A nanobody against the UPF0235 protein SAMN07250955_101121

A glutamate on one strand of the target sits among serine, arginine, lysine and proline side chains supplied by the starting nanobody. The target is the UPF0235 protein SAMN07250955_101121 from Alphaproteobacteria. Every structure here is modelled, and whether a change helps, harms or leaves binding alone is decided by computation, not measurement.

Target sequence: MTTGPIEVRAGHVLLHLKVTPKARKAEIGGLISDAQGRPRLVVKVTAPPDQGKANAAVLAALAARLGLAISRLELVRGTTAREKTVEIEAEPQLIATALGLDVE

Starting nanobody: EVQLLESGGGLVQPGGSLRLSCAASGRTLSDYSIGWFRQAPGKGREFVATILRLSGTTYYGDSVKGRFTISRDNSKNTAYLQMNSLRAEDTAVYYCAAKNPAGVDYSDPSSYAYWGQGTQVTVSS

Folding the sequences together gives this model.
Amino acid sequence: MTTGPIEVRAGHVLLHLKVTPKARKAEIGGLISDAQGRPRLVVKVTAPPDQGKANAAVLAALAARLGLAISRLELVRGTTAREKTVEIEAEPQLIATALGLDVE
Amino acid sequence: EVQLLESGGGLVQPGGSLRLSCAASGRTLSDYSIGWFRQAPGKGREFVATILRLSGTTYYGDSVKGRFTISRDNSKNTAYLQMNSLRAEDTAVYYCAAKNPAGVDYSDPSSYAYWGQGTQVTVSS
Repeated sequence: MTTGPIEVRAGHVLLHLKVTPKARKAEIGGLISDAQGRPRLVVKVTAPPDQGKANAAVLAALAARLGLAISRLELVRGTTAREKTVEIEAEPQLIATALGLDVE
Repeated sequence: EVQLLESGGGLVQPGGSLRLSCAASGRTLSDYSIGWFRQAPGKGREFVATILRLSGTTYYGDSVKGRFTISRDNSKNTAYLQMNSLRAEDTAVYYCAAKNPAGVDYSDPSSYAYWGQGTQVTVSS
């Protein structure tokens, strides 16, 4: 099942992101379509575009927003510098609700 | 820190099979997504296979898809690479590696923080 940027797999979720490093303020929200038409959740972090720093900030921000331990998240794919995919060990509905997406 | 030790390499004839092991110590293997990479003389490290820690989802390099299978046995703290239908071009040093959760791509060696010393696989007539 796919709900916007959320892709449900057996026992876990893939969350597709558009990451903006060096933002004035860290924030999560809003959707944008990538060049292939896939919806991505916008994640802004204040960390510089340094490979590890921005990535770590993204995981920390998502974990905090979702109320999950950081160990339940992992970056798994980065098709561009800003288009990333996170694997999350959590129920899809918990993620959707926390992000203000399709609540069912 | 996790320490990784590969074993099971050796000399095998084309069409043969071999199973590589990657024993982890210092940390629990299941805390990491695990990858296998290989390096032939004069070449860079080529992605072979990965198993993701959260889901157990596996991915394979195009050149080994259908012939190699990655797995893990958490009770033995060990990952495996089953290699079937071996070919001369599979000759390489094989490395297992443990992924940094903030490493952005499972197929990129730069996403991996810890590496074994490697085990030689030689496929020869």

Numbering is sequential along each chain, not by an antibody scheme. The glutamate is target E74, which hydrogen-bonds with binder S33 in CDR1, forms salt bridges with R53 in CDR2 and K99 in CDR3, and packs against P101. CDR3 follows the same strand, with backbone hydrogen bonds from P101, V104 and Y106 to target L75 through G78. Binder D105 pairs with target R77, and binder A102 reaches N55 on a target helix. In CDR2, L52 rests on target V76, while L54 and S55 meet target E87 and its neighbours.

The first round tries D105T, which ranks worse than the starting design. The aspartate packs against target R77 and forms a salt bridge with it, whereas the neutral threonine only grazes target G78. Binder Y106 also loses its backbone hydrogen bond to target V76, so the charge pair may help hold this end of CDR3 in place.

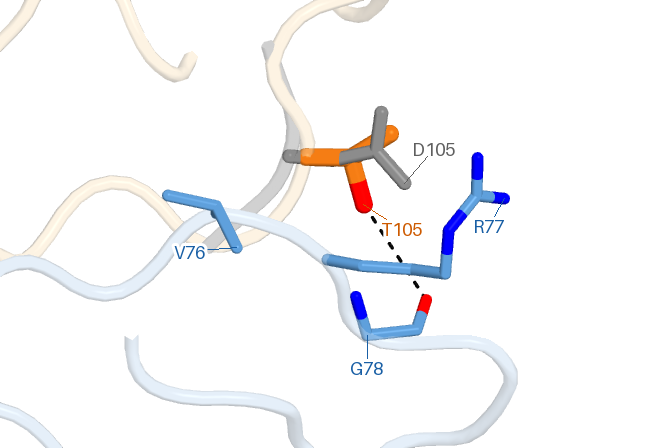
D105T near target V76, R77 and G78, with the old side chain in gray, the new one in orange and target residues in blue. Throughout, dashed lines are the polar contacts of just the one model drawn; a bond that most other predictions lack is treated as absent in the text.

S55P scores far below the starting design. The serine touches target H12 and hydrogen-bonds to target E87, but with proline the complex cannot be placed reliably. Proline has neither a hydroxyl nor a backbone NH, and it restricts the loop's shape; any of these could matter.

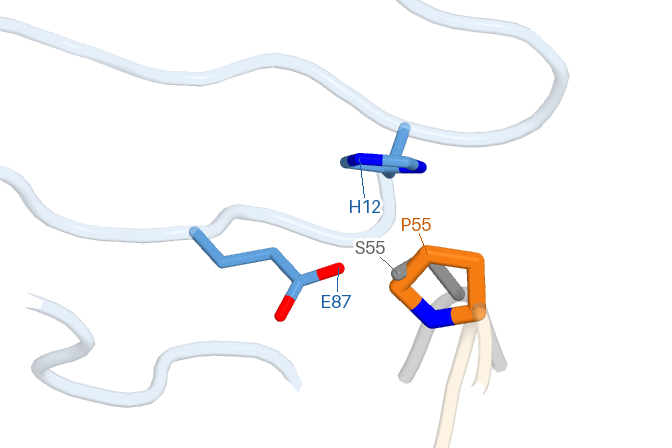
S55P with target H12 and E87.

For L52H/L54I/Y106F, the predicted effect is negative. Binder H52 only brushes target V76, where leucine packed, and I54 gives up target R72 while picking up H12 and E89. F106 lies against target E74 and V76 without the tyrosine's backbone bond, and binder V104 loses its backbone bonds to target R77 and G78. The loosened strand pairing is a plausible cost, though it cannot be assigned to one replacement.

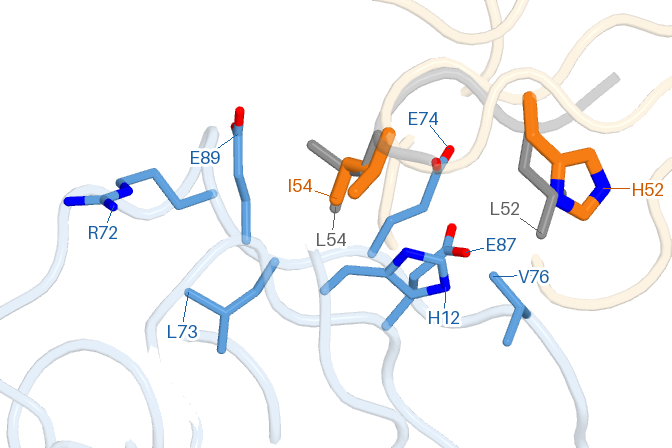
L54I and L52H among target H12, R72, L73, E74, V76, E87 and E89.

L54V/G103R/D105E ranks worse as well. The shorter V54 leaves target R72 and L73 for H12, I88 and E89, keeping E87. Binder R103 makes little more of target L75 than glycine did. E105 retains the negative charge but lies against target T79 with no salt bridge to R77, which suggests that reach matters along with charge.

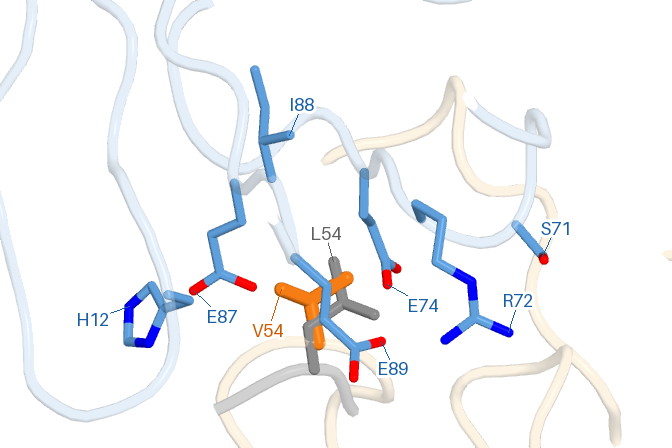
L54V with target H12, R72, E87, I88 and E89.

L52Y is predicted to weaken binding. The tyrosine keeps the leucine's contact with target V76 and extends to E74, but binder R53 stops packing on E74 and binder L54 comes away from target R72 and L73. The larger ring seems to gain its contact at its neighbours' expense.

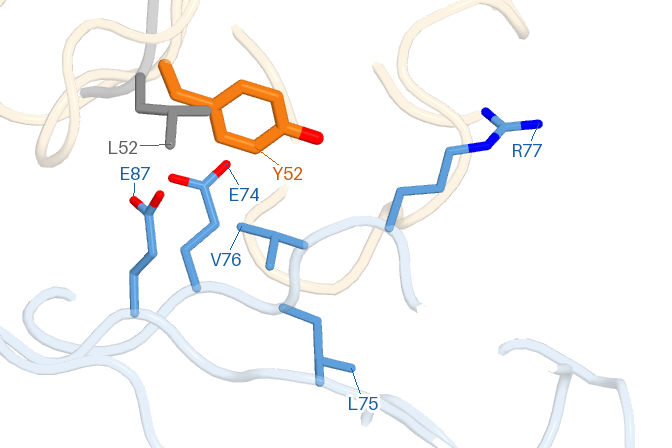
L52Y beside target E74, L75, V76, R77 and E87.

With R53I/L54Y/V104L, the design ranks far worse, and no dependable binding arrangement emerges. The original arginine pairs with target E74 and hydrogen-bonds to the backbone of target S71 and L73, which an isoleucine side chain cannot do. That is an obvious suspect, but the added bulk at binder positions 54 and 104 could also contribute.

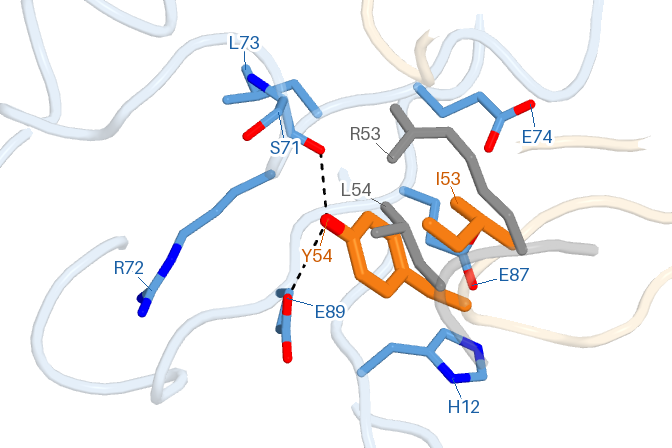
L54Y and R53I near target S71, R72, L73, E74 and E87.

L54F/V104I/S107D has a large negative predicted effect. Binder F54 spreads onto target H12, E74 and E89 beyond the leucine's contacts. I104 packs along target L75 to R77 but lacks the valine's backbone bonds, and D107 makes no lasting contact where serine brushed target R77. Binder Y106 loses its backbone bond too, so the extra packing apparently fails to compensate for poorer strand pairing.

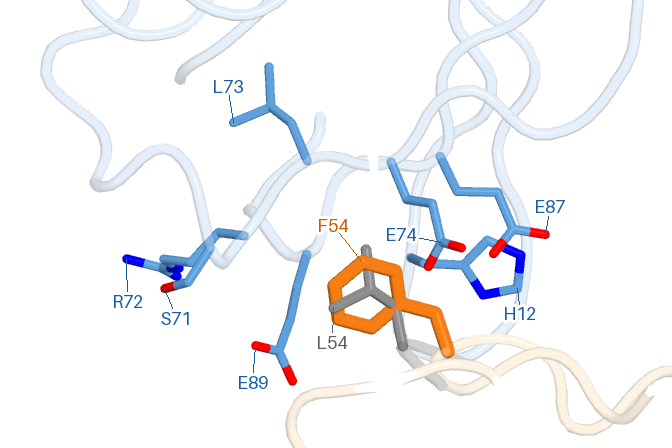
L54F among target H12, R72, L73, E74, E87 and E89.

P101N on its own is predicted to weaken binding greatly. The proline packs on target E74 and makes a backbone hydrogen bond with target L75; the asparagine variant yields no trustworthy complex. Asparagine could offer the same backbone carbonyl, so the ring's packing or rigidity is probably what is missed.

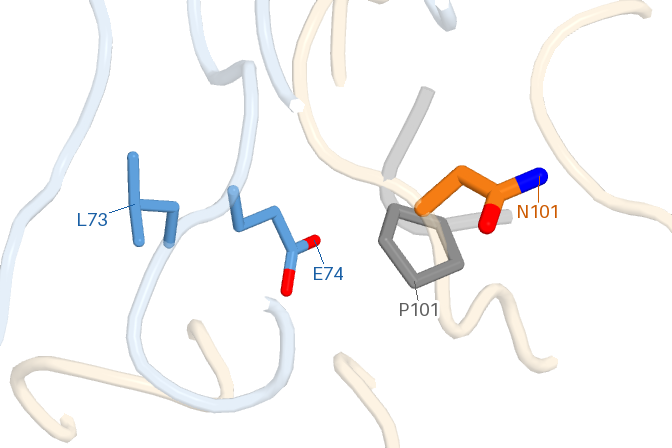
P101N, laid onto the earlier design's pose, beside target L73 and E74.

The next round, P101L, also scores far below the starting design, again without a reliable model of the complex. Leucine is nonpolar, so hydrophobic character alone does not seem to stand in for proline. Both results fit a need for a compact ring that shapes CDR3 where it meets the target strand.

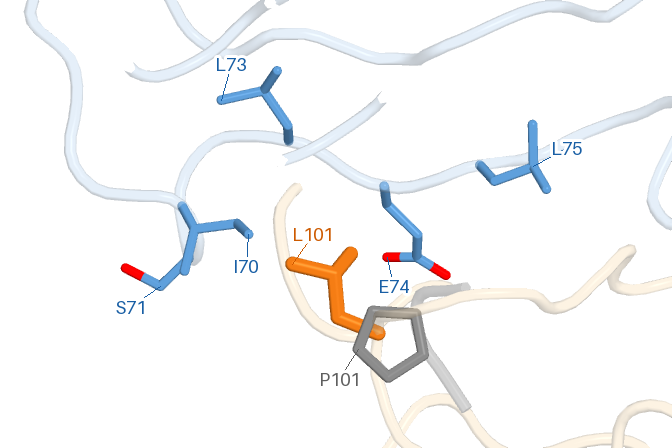
P101L with target I70, S71, L73, E74 and L75.

S33T/L54R/G103D ranks far worse, and its position on the target is uncertain. The replacements add a methyl group to the serine that bonds to target E74, put a positive charge where leucine packed beside target R72, and put a negative one near target L75. Each could be disruptive, and this round cannot separate them.

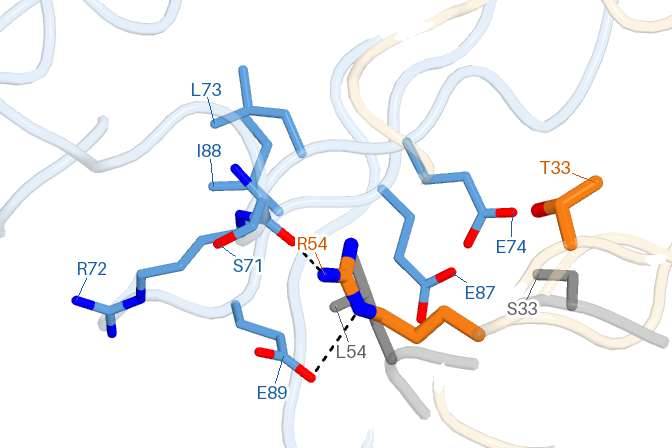
L54R and S33T near target R72, L73, E74, E87 and E89.

Taken alone, L54F is predicted to weaken binding sharply. The ring keeps target R72 and E87 and adds H12 and E89, but loses L73. Over in CDR3, binder D105 stops packing on target R77 and Y106 loses its backbone bond to target V76, just as in the earlier combination containing L54F. Phenylalanine is thus enough to cause a large drop, perhaps by shifting how the whole nanobody sits.

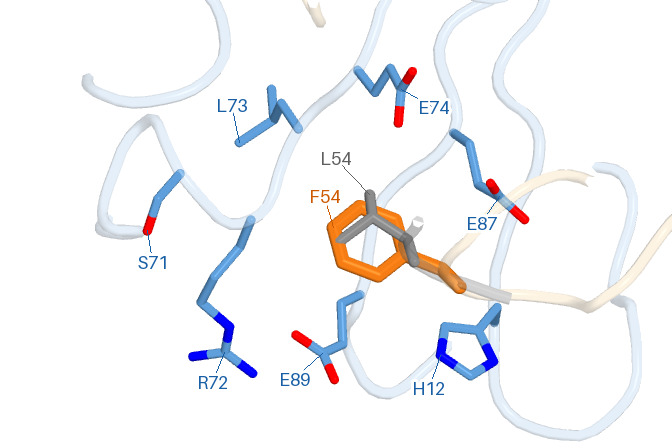
L54F with target H12, R72, L73, E87 and E89.

S55T scores below the starting design. Threonine still hydrogen-bonds to target E87 and adds a bond from its backbone, but it packs on target R9 and L14 in place of H12. Meanwhile binder R53 and P101 lose their bonds to the backbone of target L73 and L75, respectively. Even one extra methyl group appears to draw the binder away from the central strand.

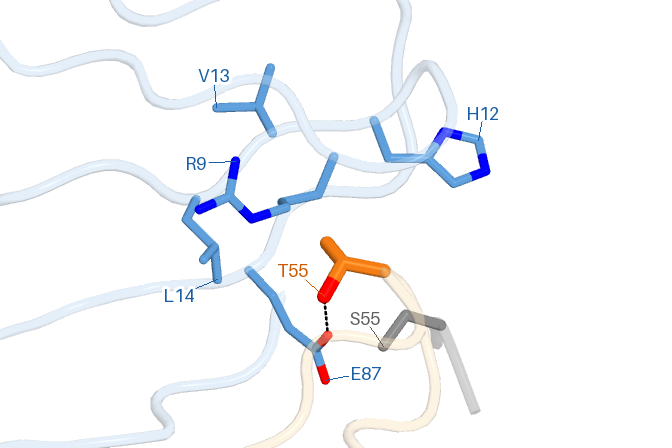
S55T among target R9, H12, V13, L14 and E87.

The predicted effect of L54G is strongly negative, with no convincing placement of the binder. Glycine removes the side chain that lay against target R72, L73 and E87, and makes the loop more flexible. Together with the phenylalanine result, this suggests a spot that needs filling but is particular about size and shape.

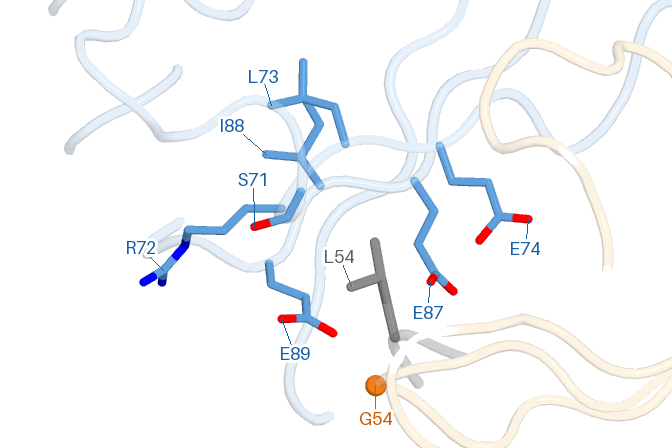
L54G near target R72, L73, E74 and E87.

S33W/D105K/Y106L ranks far worse and gives no credible complex. A bulky tryptophan replaces the small hydrogen-bond partner of target E74, lysine reverses the charge facing target R77, and leucine removes the aromatic ring beside R77. The charge reversal fits the earlier results at binder position 105, although its share of the loss is unknown.

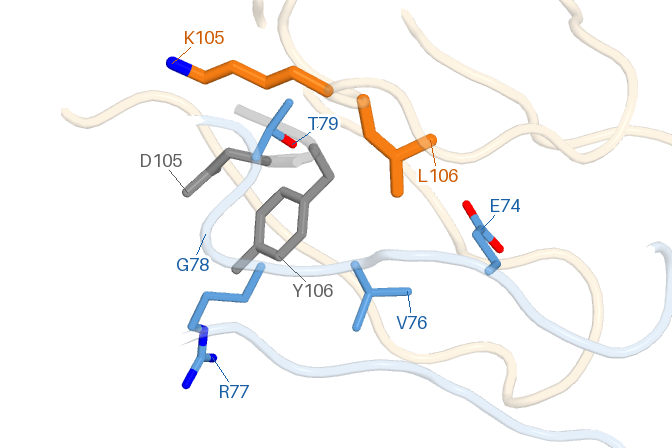
D105K and Y106L with target E74, V76, R77, G78 and T79.

L52Q/P101N/G103R likewise scores far below the starting design, which remains the best design so far. Glutamine puts a polar group where leucine met target V76, and arginine adds bulk near target L75, but the model is too uncertain to read new contacts. P101N did comparable harm alone, so we learn little about its companions.

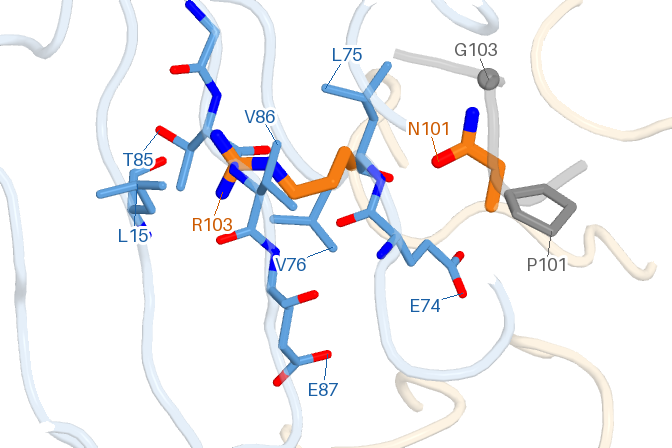
P101N and G103R, laid onto the earlier design's pose, near target E74, L75, V76 and K84.

A102I ranks better than the starting design. The alanine touches only N55 on the target helix. Isoleucine keeps that contact and the hydrogen bond from its backbone to N55, and also packs on target G52 and A56. Those small residues presumably leave room for a larger nonpolar side chain to bury more surface. A102I is carried forward as the best design so far.

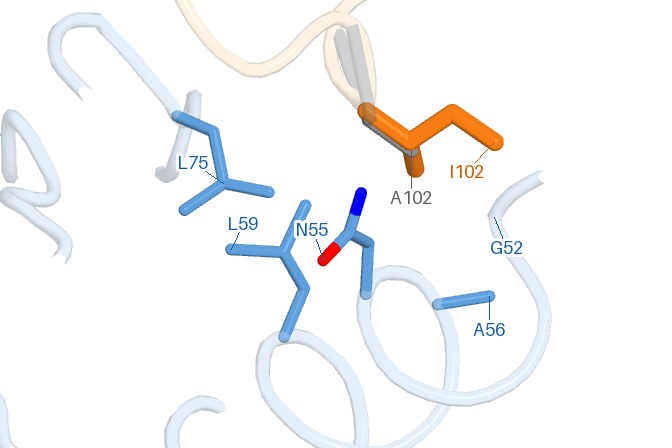
A102I with target G52, N55, A56, L59 and L75.

Added to that design, V104A is predicted to strengthen binding, and it is kept. The valine packs on target G78 and K84; alanine gives up that packing while preserving the backbone bonds to target R77 and G78. Lost contacts do not in themselves explain a gain, but a smaller side chain may let the backbones pair more comfortably. That would fit the poor showing of leucine and isoleucine here, though both came with other replacements.

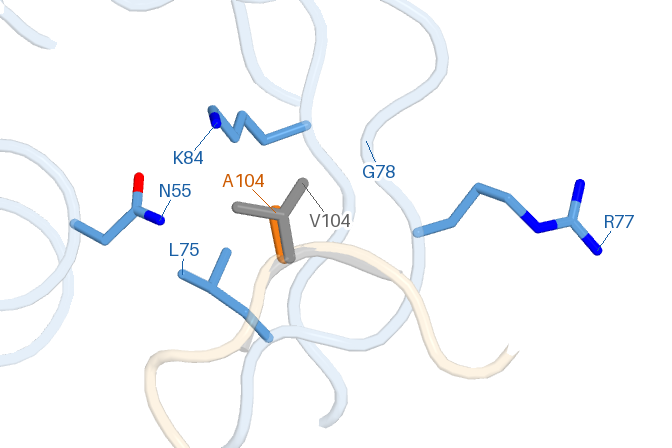
V104A beside target N55, L75, R77, G78 and K84.

Y59H/S107R/P109E, made on top of A102I/V104A, scores above the best design so far and is retained. Binder positions 59 and 109 have no persistent target contact before or after. R107 now packs against target R77, which the serine did not steadily touch, although this brings like charges together. Arginines can stack, and nearby binder D105 may soften the repulsion, but the contacts do not clearly explain the gain or show which replacement supplies it.

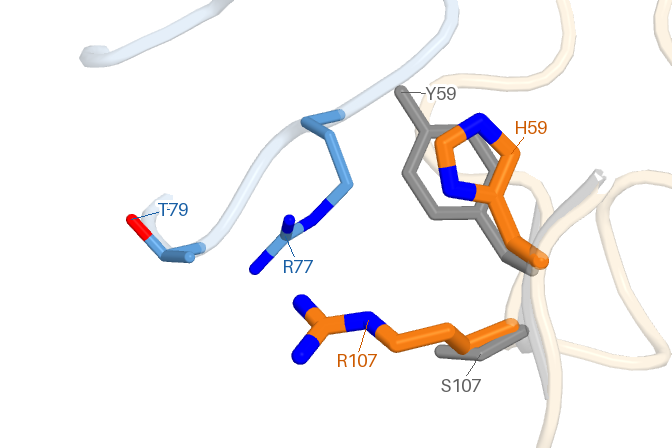
S107R and Y59H, with target R77 and T79.

The best design overall is therefore Y59H/A102I/V104A/S107R/P109E. It ranks far better than the start, and its interface is predicted with confidence.

Final nanobody: EVQLLESGGGLVQPGGSLRLSCAASGRTLSDYSIGWFRQAPGKGREFVATILRLSGTTHYGDSVKGRFTISRDNSKNTAYLQMNSLRAEDTAVYYCAAKNPIGADYRDESSYAYWGQGTQVTVSS

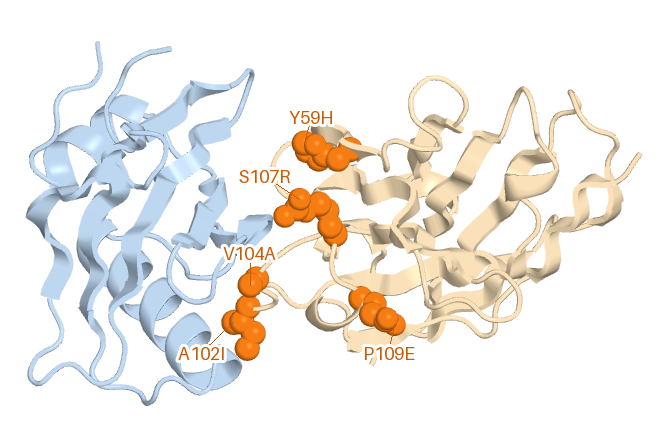
The whole final complex, with the target in pale blue, the binder in pale orange and the side chains that differ from the start as orange spheres.

The predictions favor a binder that pairs its backbone with target L75 through G78 and surrounds target E74 with complementary groups. In this nanobody, that means proline at 101, a small alanine at 104 and Y106 along the strand, with the hydroxyl of S33 and the positive charges of R53 and K99 at the glutamate. Support for S33, R53, K99 and Y106 comes mainly from their modelled contacts, since none was replaced alone. Target R77 is best met by aspartate at binder position 105, with arginine at 107 at least tolerated, and the helix patch at target G52 and A56 favors a larger nonpolar residue such as isoleucine at 102.

In CDR2, the predictions favor medium-sized leucines at 52 and 54, against target V76 and the R72, L73 and E87 patch, and a small serine at 55 for target H12 and E87. They argue against aromatic rings at 52 or 54, glycine at 54, proline or threonine at 55, and giving up P101 or D105. Above all, they disfavor extra side-chain packing that comes at the cost of backbone hydrogen bonds to the target strand.